Researcher: This site on bacterial lactoylglutathione lyase mixes charged side chains with exposed hydrophobic ones and a stretch of loop backbone. How does a binder cover the greasy parts while satisfying the polar groups beside them?

The target is: MRIDHIALWTTDLERCKAFYSTYFGATAGAHYVNAAKGFESCFLSFESGARIEVMRTTTLAPVTAEPGAHRMGLTHIAIGLGSDRRVDELALRLRRDGHPILDGPRRTGDGYYEAVTLDPDGNRIEITA

The starting minibinder, of 70 residues, is: QRLLAEEELSDEDKAELAVEYAMETGDKEAFRAFLRLLIAFDRPGYPLSPEEFERAREAARAFYEGYRRR

Structure prediction before any mutation:
């Protein structure tokens, strides 16, 4: 038993796809459309592990008002980079490219090495060793 | 005749140089301190204490002064 994927809402599928491919090496799968519901999606695959499904809908108001908010439910995704060096280098690259770094890079109290950024839709991402 | 040697980089530019050097030399603690300093210049709410900020700023400046001594 494993997590196959998680899903994220976005206001701009191509912007979201570009972000994850540029910084996390994601590969975009086929574009799915359900025109009757104004729904479209794409799966993002990584070298291994769970996929991210990025989704957009035209039938609902954008849900950008809750990006990364601390409330009951899912709060973030954590993407493992395999080393402290990779966390440091990606954090520097993200900062230089104008993406926010909200915390870290640092060692956490429970022994993880991580930094925190946002995706283009304000979803909280922990980049971890 | 030119006074190019008297022109100083901003504290942020000094921090950029310090980050590059720490990365090349493998000094992980210095790299983290300078990177966090660099991020703090961009974000007023970034969690870096005033003491940590000033310590890292002084260290980056000291590195820059050593760098330009040549």
């Amino acid at each position: 038993m494993r997590i196959d994927h998680i899903a994220l809402w976005t206001t701009d599928l191509e912007r979201c796809k570009a972000f994850y491919s540029t910084y996390f090496g994601a590969t975009a799968g086929a574009h799915y459309v359900n025109a009757a519901k104004g729904f479209e999606s794409c799966f993002l695959s990584f070298e291994s592990g769970a996929r991210i499904e990025v989704m957009r809908t035209t039938t609902l108001a954008p849900v950008t008002a809750e990006p990364g908010a601390h409330r009951m439910g899912l709060t973030h995704i954590a993407i493992g980079l395999g080393s402290d060096r990779r966390v440091d280098e990606l954090a520097l690259r993200l900062r230089r490219d104008g993406h926010p770094i909200l915390d870290g890079p640092r060692r956490t109290g429970d022994g993880y090495y991580e930094a925190v950024t946002l995706d283009p839709d304000g979803n909280r991402i922990e980049i971890t060793a | 005749q030119r006074l190019l040697a008297e022109e100083e980089l901003s504290d942020e530019d000094k921090a950029e140089l310090a980050v590059e050097y720490a990365m090349e030399t493998g000094d992980k603690e210095a790299f983290r301190a300078f990177l966090r300093l660099l991020i703090a210049f961009d974000r007023p709410g970034y969690p870096l204490s005033p003491e940590e900020f000033e310590r890292a700023r002084e260290a980056a400046r000291a590195f820059y002064e050593g760098y330009r001594r040549r």

Modeller: Every structure and outcome here is computed, and none has experimental confirmation. Each mutant is built on the best design so far and compared with it.

Researcher: Binder R32 forms salt bridges with target D84 and D88 and a hydrogen bond to Y113, while I39 lies against target R95 and I101. With R32L and I39M, would binding suffer?

Modeller: Yes, predicted binding suffers badly, and no reliable pose emerges. Leucine cannot replace arginine's polar contacts, though methionine may share the blame.

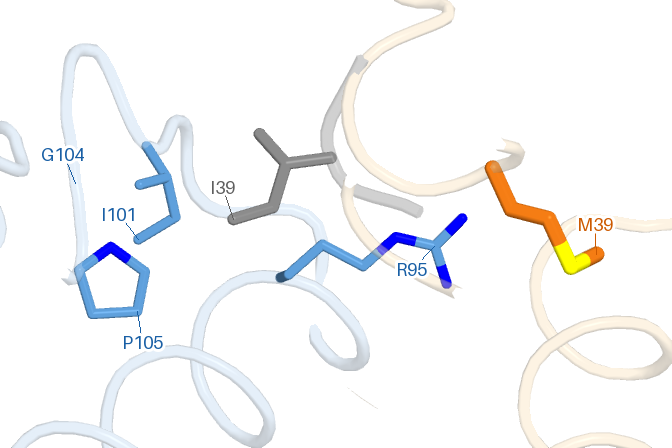
I39M is overlaid on the earlier pose, old side chain gray and new orange, with target R95, I101, G104 and P105 in blue. In every panel, a dashed line is a polar contact in that particular model; the text follows the consensus of the predictions, so the two can differ.

Researcher: Binder F31 covers target D88 and L92, and L38 rests on target R95. Is F31K with L38D an upgrade?

Modeller: No, a large predicted downgrade, with no dependable placement. Both replacements put charge where hydrophobic side chains sit, probably making burial costly.

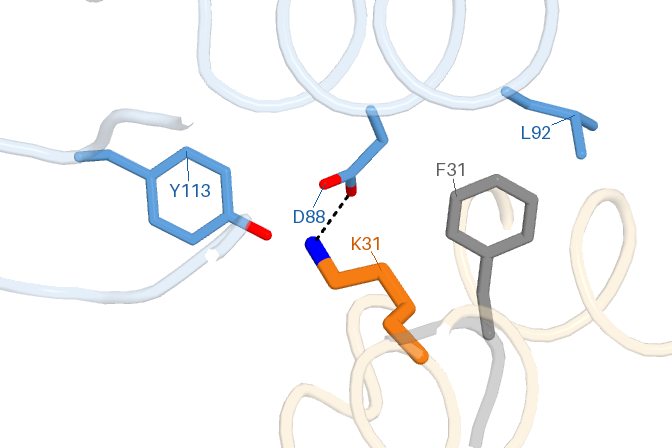
F31K is shown with target D88, L92 and Y113.

Researcher: Characterise L35K, L38R and R43H together. L35 touches target L92 and P105, L38 touches R95, and R43 touches L102.

Modeller: Strongly unfavourable in the prediction, and the pose is uncertain. Lysine plausibly suits that nonpolar patch poorly, and the new arginine may repel target R95.

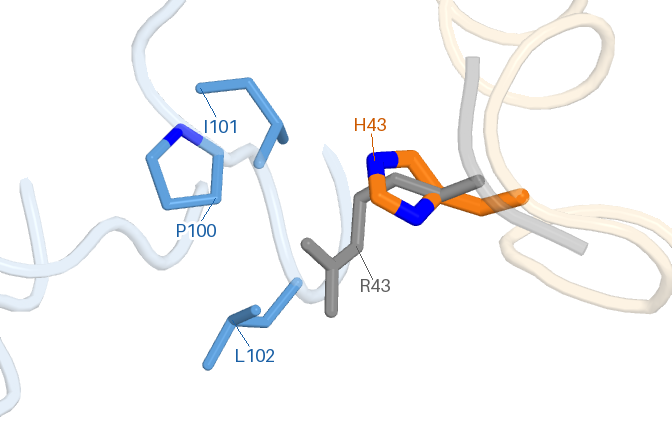
R43H is overlaid on the earlier pose near target P100, I101 and L102.

Researcher: Would I regret ordering F31L with R43Q? These alter the ring on target D88 and L92 and the arginine on target L102.

Modeller: No, predicted binding improves, and this becomes the best design so far. L31 keeps the D88 contact, while Q43 meets target P100 and hydrogen-bonds to the I101 backbone. Binder M23 now reaches target E89 and L92, and L38 gains a backbone hydrogen bond with target R95, although R32 loses its salt bridges. Glutamine's amide may suit the exposed backbone, but neither replacement is tested alone.

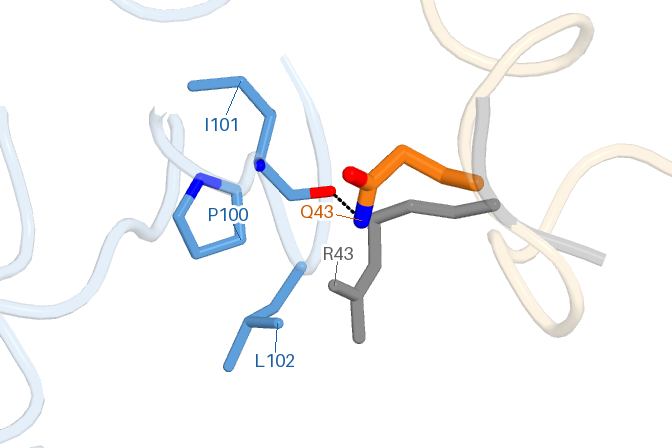
R43Q is shown with target P100, I101 and L102.

Researcher: Binder E12 pairs with target R95, while K28 has no stable contact. Do E12A and K28Y bring a gain of affinity?

Modeller: No, predicted affinity falls sharply. Without a trustworthy pose, I cannot separate the lost charges from the added ring.

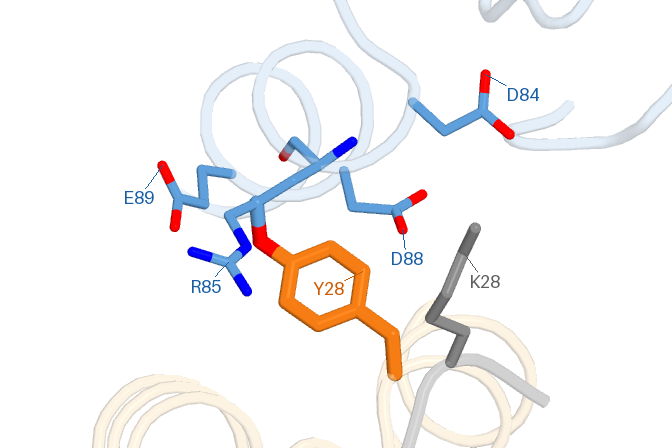
K28Y is shown with target D84, R85, D88 and E89.

Researcher: Would binding suffer with D13E, V19L and K28Y? Of these, only V19 steadily touches the target, at L92.

Modeller: Yes, modelled binding suffers. Y28 lies against target R85 and D88 and hydrogen-bonds to E89, L19 only grazes E89 and L92, and E13 stays unengaged. Binder R32 regains target D88, but L31 loses it, and E20 loses target R96. The tyrosine may gain its contacts at its neighbours' expense.

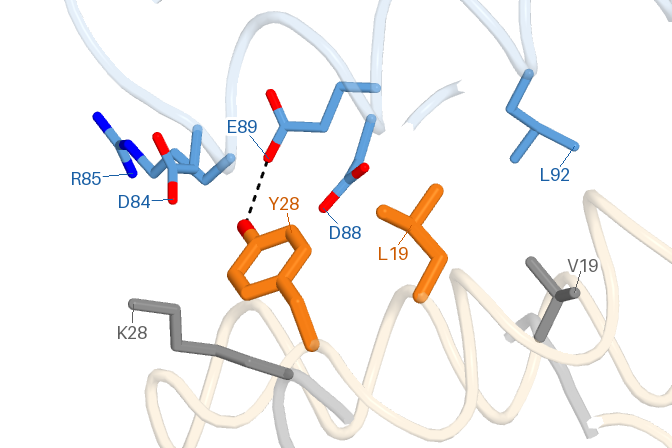
K28Y and V19L are shown with target R85, D88, E89 and L92.

Researcher: Binder Q43 holds target P100 and the I101 backbone, and P47 sits on target D103. Is Q43R with P47E an upgrade?

Modeller: No, a steep predicted downgrade, without a convincing pose. Arginine is tolerated in the starting design, so I suspect repulsion between the new glutamate and target D103.

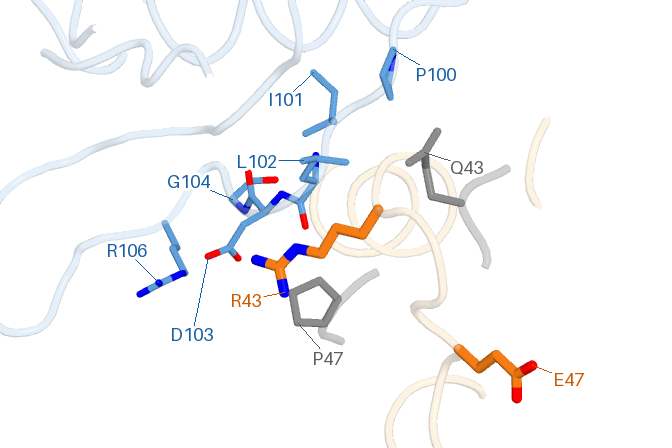
Q43R and P47E are overlaid on the earlier pose near target P100, I101, L102 and D103.

Researcher: Characterise K28G, R36K and F41V. K28 has no steady partner, R36 hydrogen-bonds to the target's P105 backbone, and F41 brushes target R95.

Modeller: Very unfavourable for computed binding, with placement unresolved. Glycine and valine may weaken the binder's third helix, and lysine may miss the backbone bond.

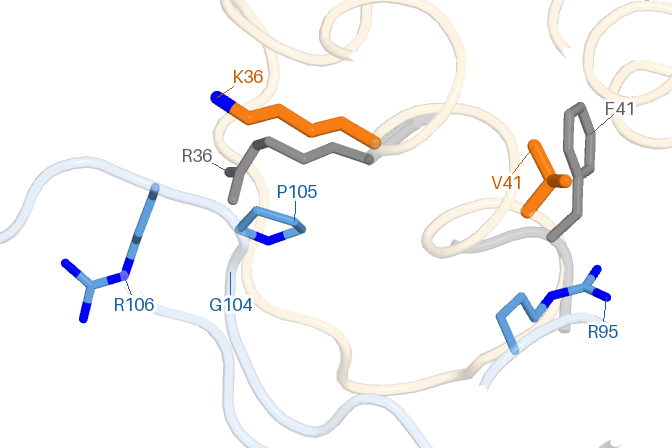
R36K and F41V are shown with target R95, G104, P105 and R106.

Researcher: Binder E12 and E20 form salt bridges with target R95 and R96, respectively. Would I regret E12Y with E20G?

Modeller: Probably; predicted binding gets worse. Y12 hydrogen-bonds to R95, G20 has no lasting contact, and binder L38 loses its backbone bond. Weaker charge pairing or a more flexible helix could be responsible.

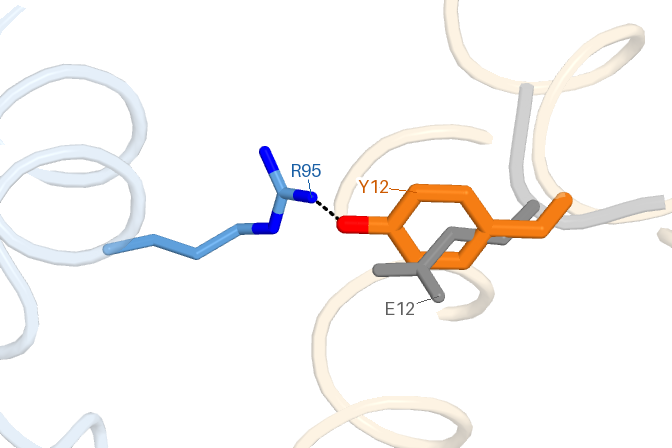
E12Y is shown with target R95.

Researcher: Do E12A, M23R and Q43N raise affinity? E12 pairs with target R95, M23 contacts R85, E89 and L92, and Q43 meets P100 and I101.

Modeller: No, expected affinity drops greatly, and no pose is credible. Arginine may cover target L92 poorly, and asparagine may be too short for glutamine's backbone bond.

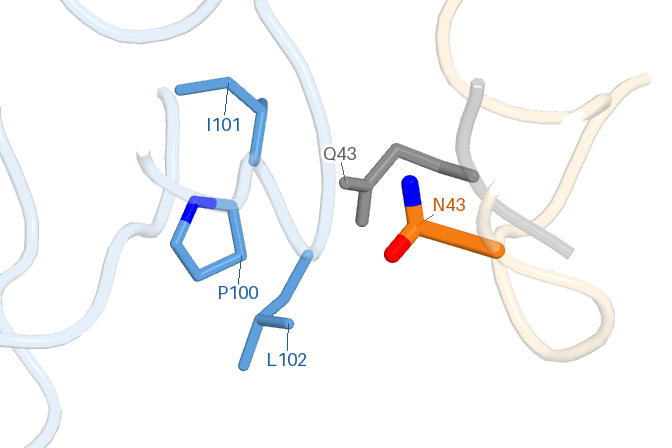
Q43N is overlaid on the earlier pose near target P100, I101 and L102.

Researcher: Would binding suffer with M23A, I39L and Q43N? That changes the same methionine and glutamine, plus the isoleucine on target R95 and I101.

Modeller: Yes, severely, in the prediction. The binder shifts: A23 loses contact, N43 moves to target G104, and L39 adds target L92 and P105. The E12 and E20 salt bridges disappear. Shortening positions 23 and 43 may remove anchors that set the pose.

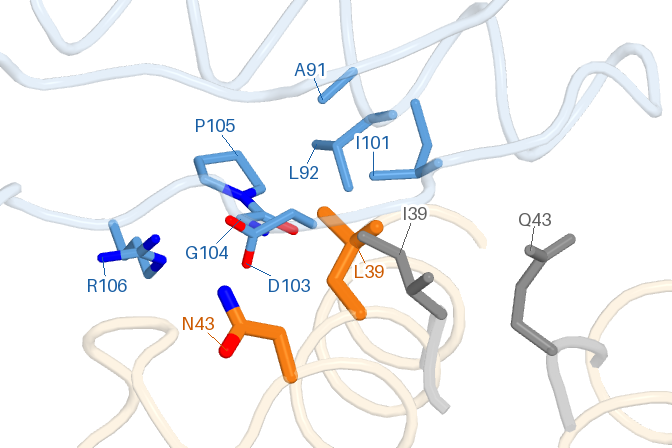
I39L and Q43N are shown with target L92, I101, G104 and P105.

Researcher: Binder R32 now only skims target P105, R106 and Y113, while D42 pairs with target R95. Is R32W with D42Y an upgrade?

Modeller: No, a major computed downgrade, with no settled arrangement. Removing the acid beside R95 may hurt, as may accommodating two bulky aromatics.

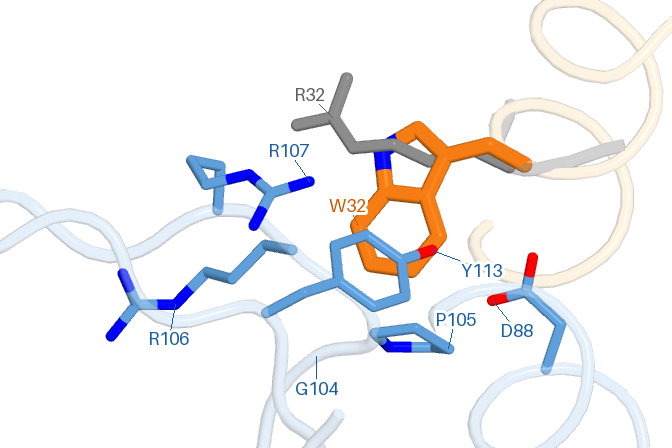
R32W is overlaid on the earlier pose near target D88, P105, R106 and Y113.

Researcher: Characterise L38E, D42K and Y46A. L38 and D42 engage target R95, while Y46 lies along target I101 to G104, bonding to the G104 backbone.

Modeller: Highly unfavourable, as modelled, and the pose is unreliable. Charge reversal beside R95 and loss of the ring covering the loop are both plausible causes.

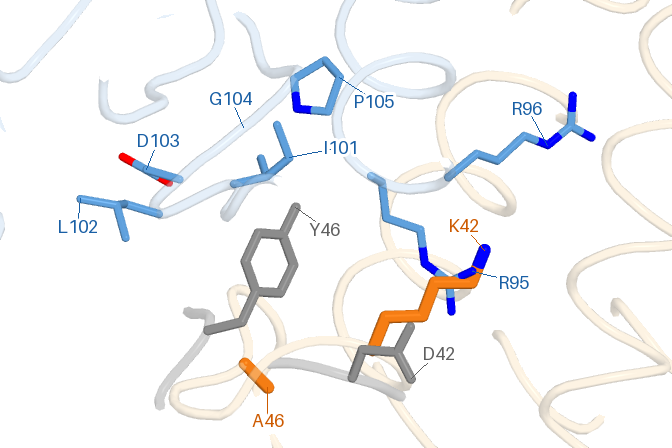
Y46A and D42K are overlaid on the earlier pose near target R95 and I101 to G104.

Researcher: Would I regret Q1M, M23R and Q43R? Q1 has no regular contact, M23 covers target E89 and L92, and Q43 holds target P100 and I101.

Modeller: Probably; predicted binding is much worse, with no secure placement. M23R again accompanies a large loss, suggesting that charge fits poorly there, though it is never isolated.

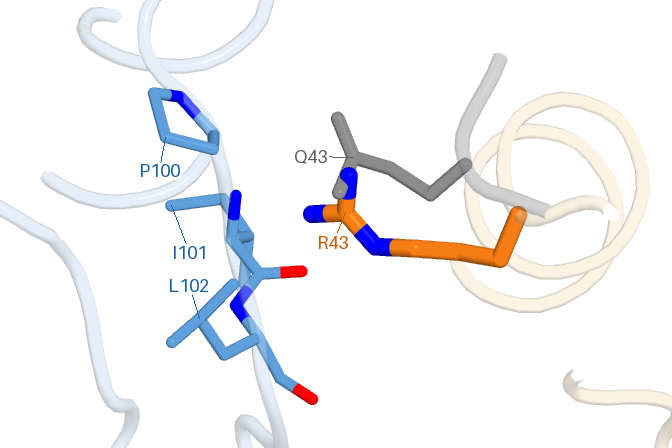
Q43R is overlaid on the earlier pose near target P100, I101 and L102.

Researcher: Is E12Y with E20Q a gain for affinity? Again, the glutamates pair with target R95 and R96.

Modeller: No, computed affinity is far lower. Y12 hydrogen-bonds to R95, Q20 finds no steady partner, and binder R36 and L38 lose their hydrogen bonds. Glutamine favours helices, so glycine's flexibility cannot explain both E12Y mutants.

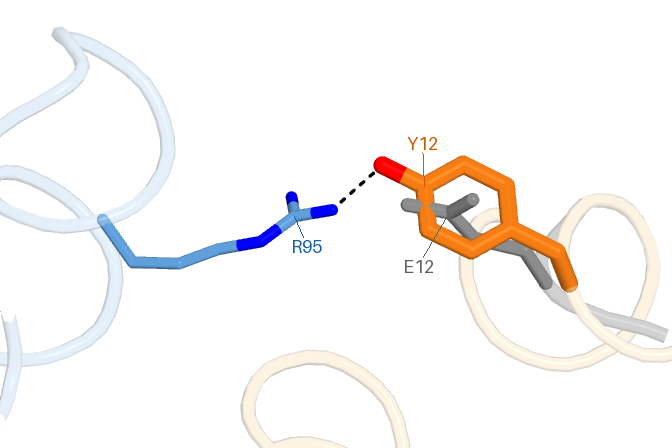
E12Y is shown beside target R95.

Researcher: Would binding suffer with E12A, V19L and L31M? The old residues contact target R95, L92 and D88, respectively.

Modeller: No, predicted binding actually improves, making this the best design so far. A12 is unengaged, L19 rests on L92, and M31 on D88. Binder R32 regains its salt bridge with target D88, and L35 reaches target R95. Binder E16 and E20 lose target R96, and M23 loses E89, so those contacts appear dispensable. Better hydrophobic fit may compensate, but E12A and V19L also occur in poorer mutants, so the credit belongs to the combination.

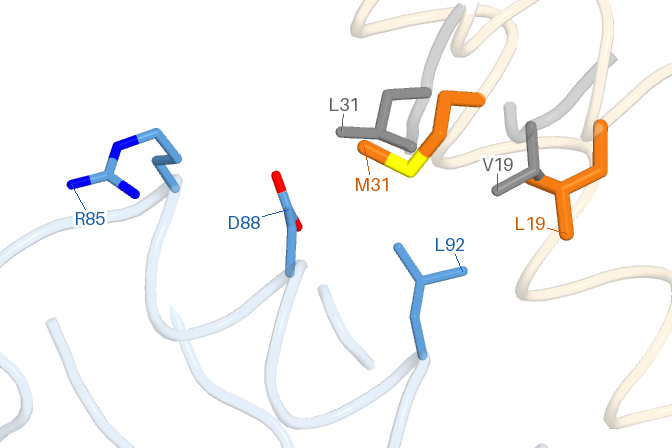
L31M and V19L are shown with target R85, D88 and L92.

Researcher: Is R32K with I39V and Q43R an upgrade? R32 engages target D88 and Y113, I39 touches R95 and I101, and Q43 meets P100 and I101.

Modeller: No, a large downgrade in predicted binding, leaving the pose in doubt. Lysine and valine may fall short of their partners, and the glutamine amide is gone too.

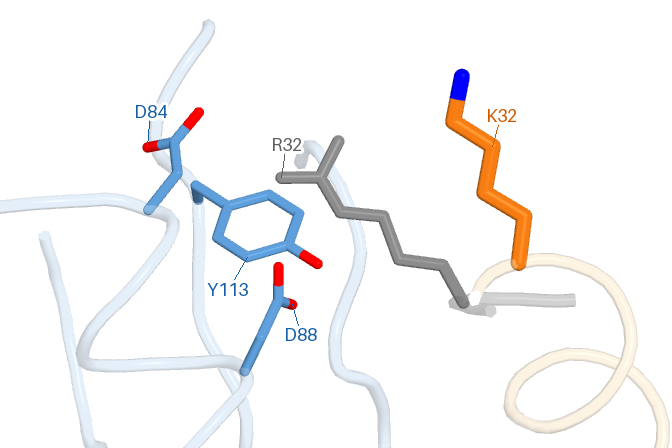
R32K is overlaid on the earlier pose near target D84, D88 and Y113.

Researcher: Characterise L19I, I39F and P47H. L19 sits on target L92, I39 on R95 and I101, and P47 on D103.

Modeller: Sharply unfavourable by prediction, with no clear docking position. Phenylalanine may crowd the isoleucine's space, and losing proline may loosen the binder's loop.

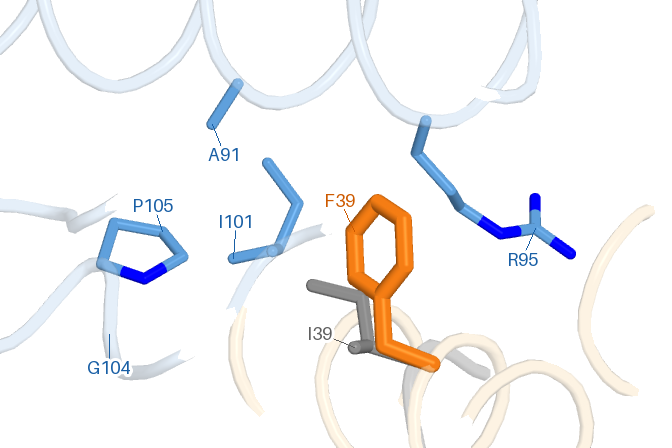
I39F is overlaid on the earlier pose near target A91, R95, I101 and P105.

Researcher: Would I regret L19V with L38V, shortening the leucines on target L92 and R95?

Modeller: Probably; modelled binding gets far worse. Both valines keep those partners, and binder R32 and Y46 add contacts with target D84 and G104. However, L35 loses target R95, and R36 its bond to the P105 backbone. Valine may fit less snugly, but the contacts do not fully explain so large a drop.

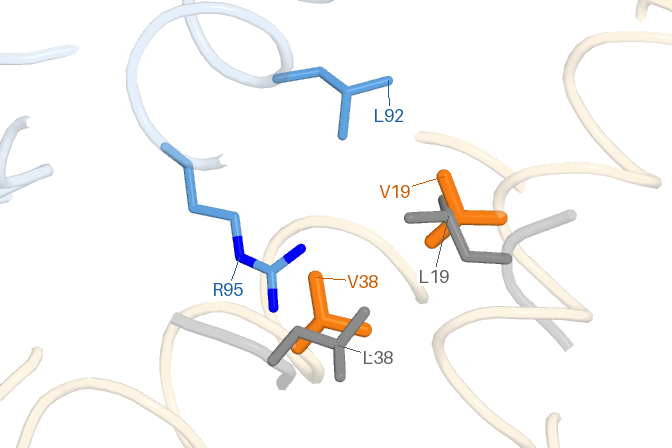
L19V and L38V are shown with target L92 and R95.

Researcher: Which design comes out best overall?

Modeller: The one carrying E12A, V19L, F31M and R43Q relative to the start. It is predicted to bind far better, with a confidently modelled interface.

Its sequence is: QRLLAEEELSDADKAELALEYAMETGDKEAMRAFLRLLIAFDQPGYPLSPEEFERAREAARAFYEGYRRR

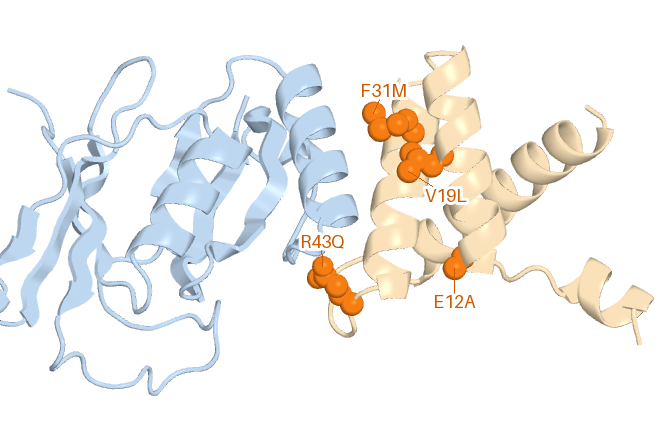
The final complex shows the target in pale blue and the binder in pale orange, with side chains that differ from the start as orange spheres.

Researcher: What does this target want from a binder?

Modeller: The predictions favour hydrophobic side chains around target L92, supplied by binder L19, M23 and L35, with M31 against target D88. Target R95 takes both kinds of partner: packing from binder L35, L38 and I39, and negative charge from E16 and D42. Binder R32 suits target D88 and Y113.

Along the target's loop, they favour hydrogen bonds to backbone, from binder Q43 to I101, Y46 to G104 and R36 to P105, with the tyrosine ring and P47 adding cover.

They disfavour charge at the hydrophobic positions, removing the acid at 42, and reshaping the side chains at 38, 39 and 43, although all this evidence comes from combined replacements. Salt bridges to target R96 appear expendable when the central packing holds.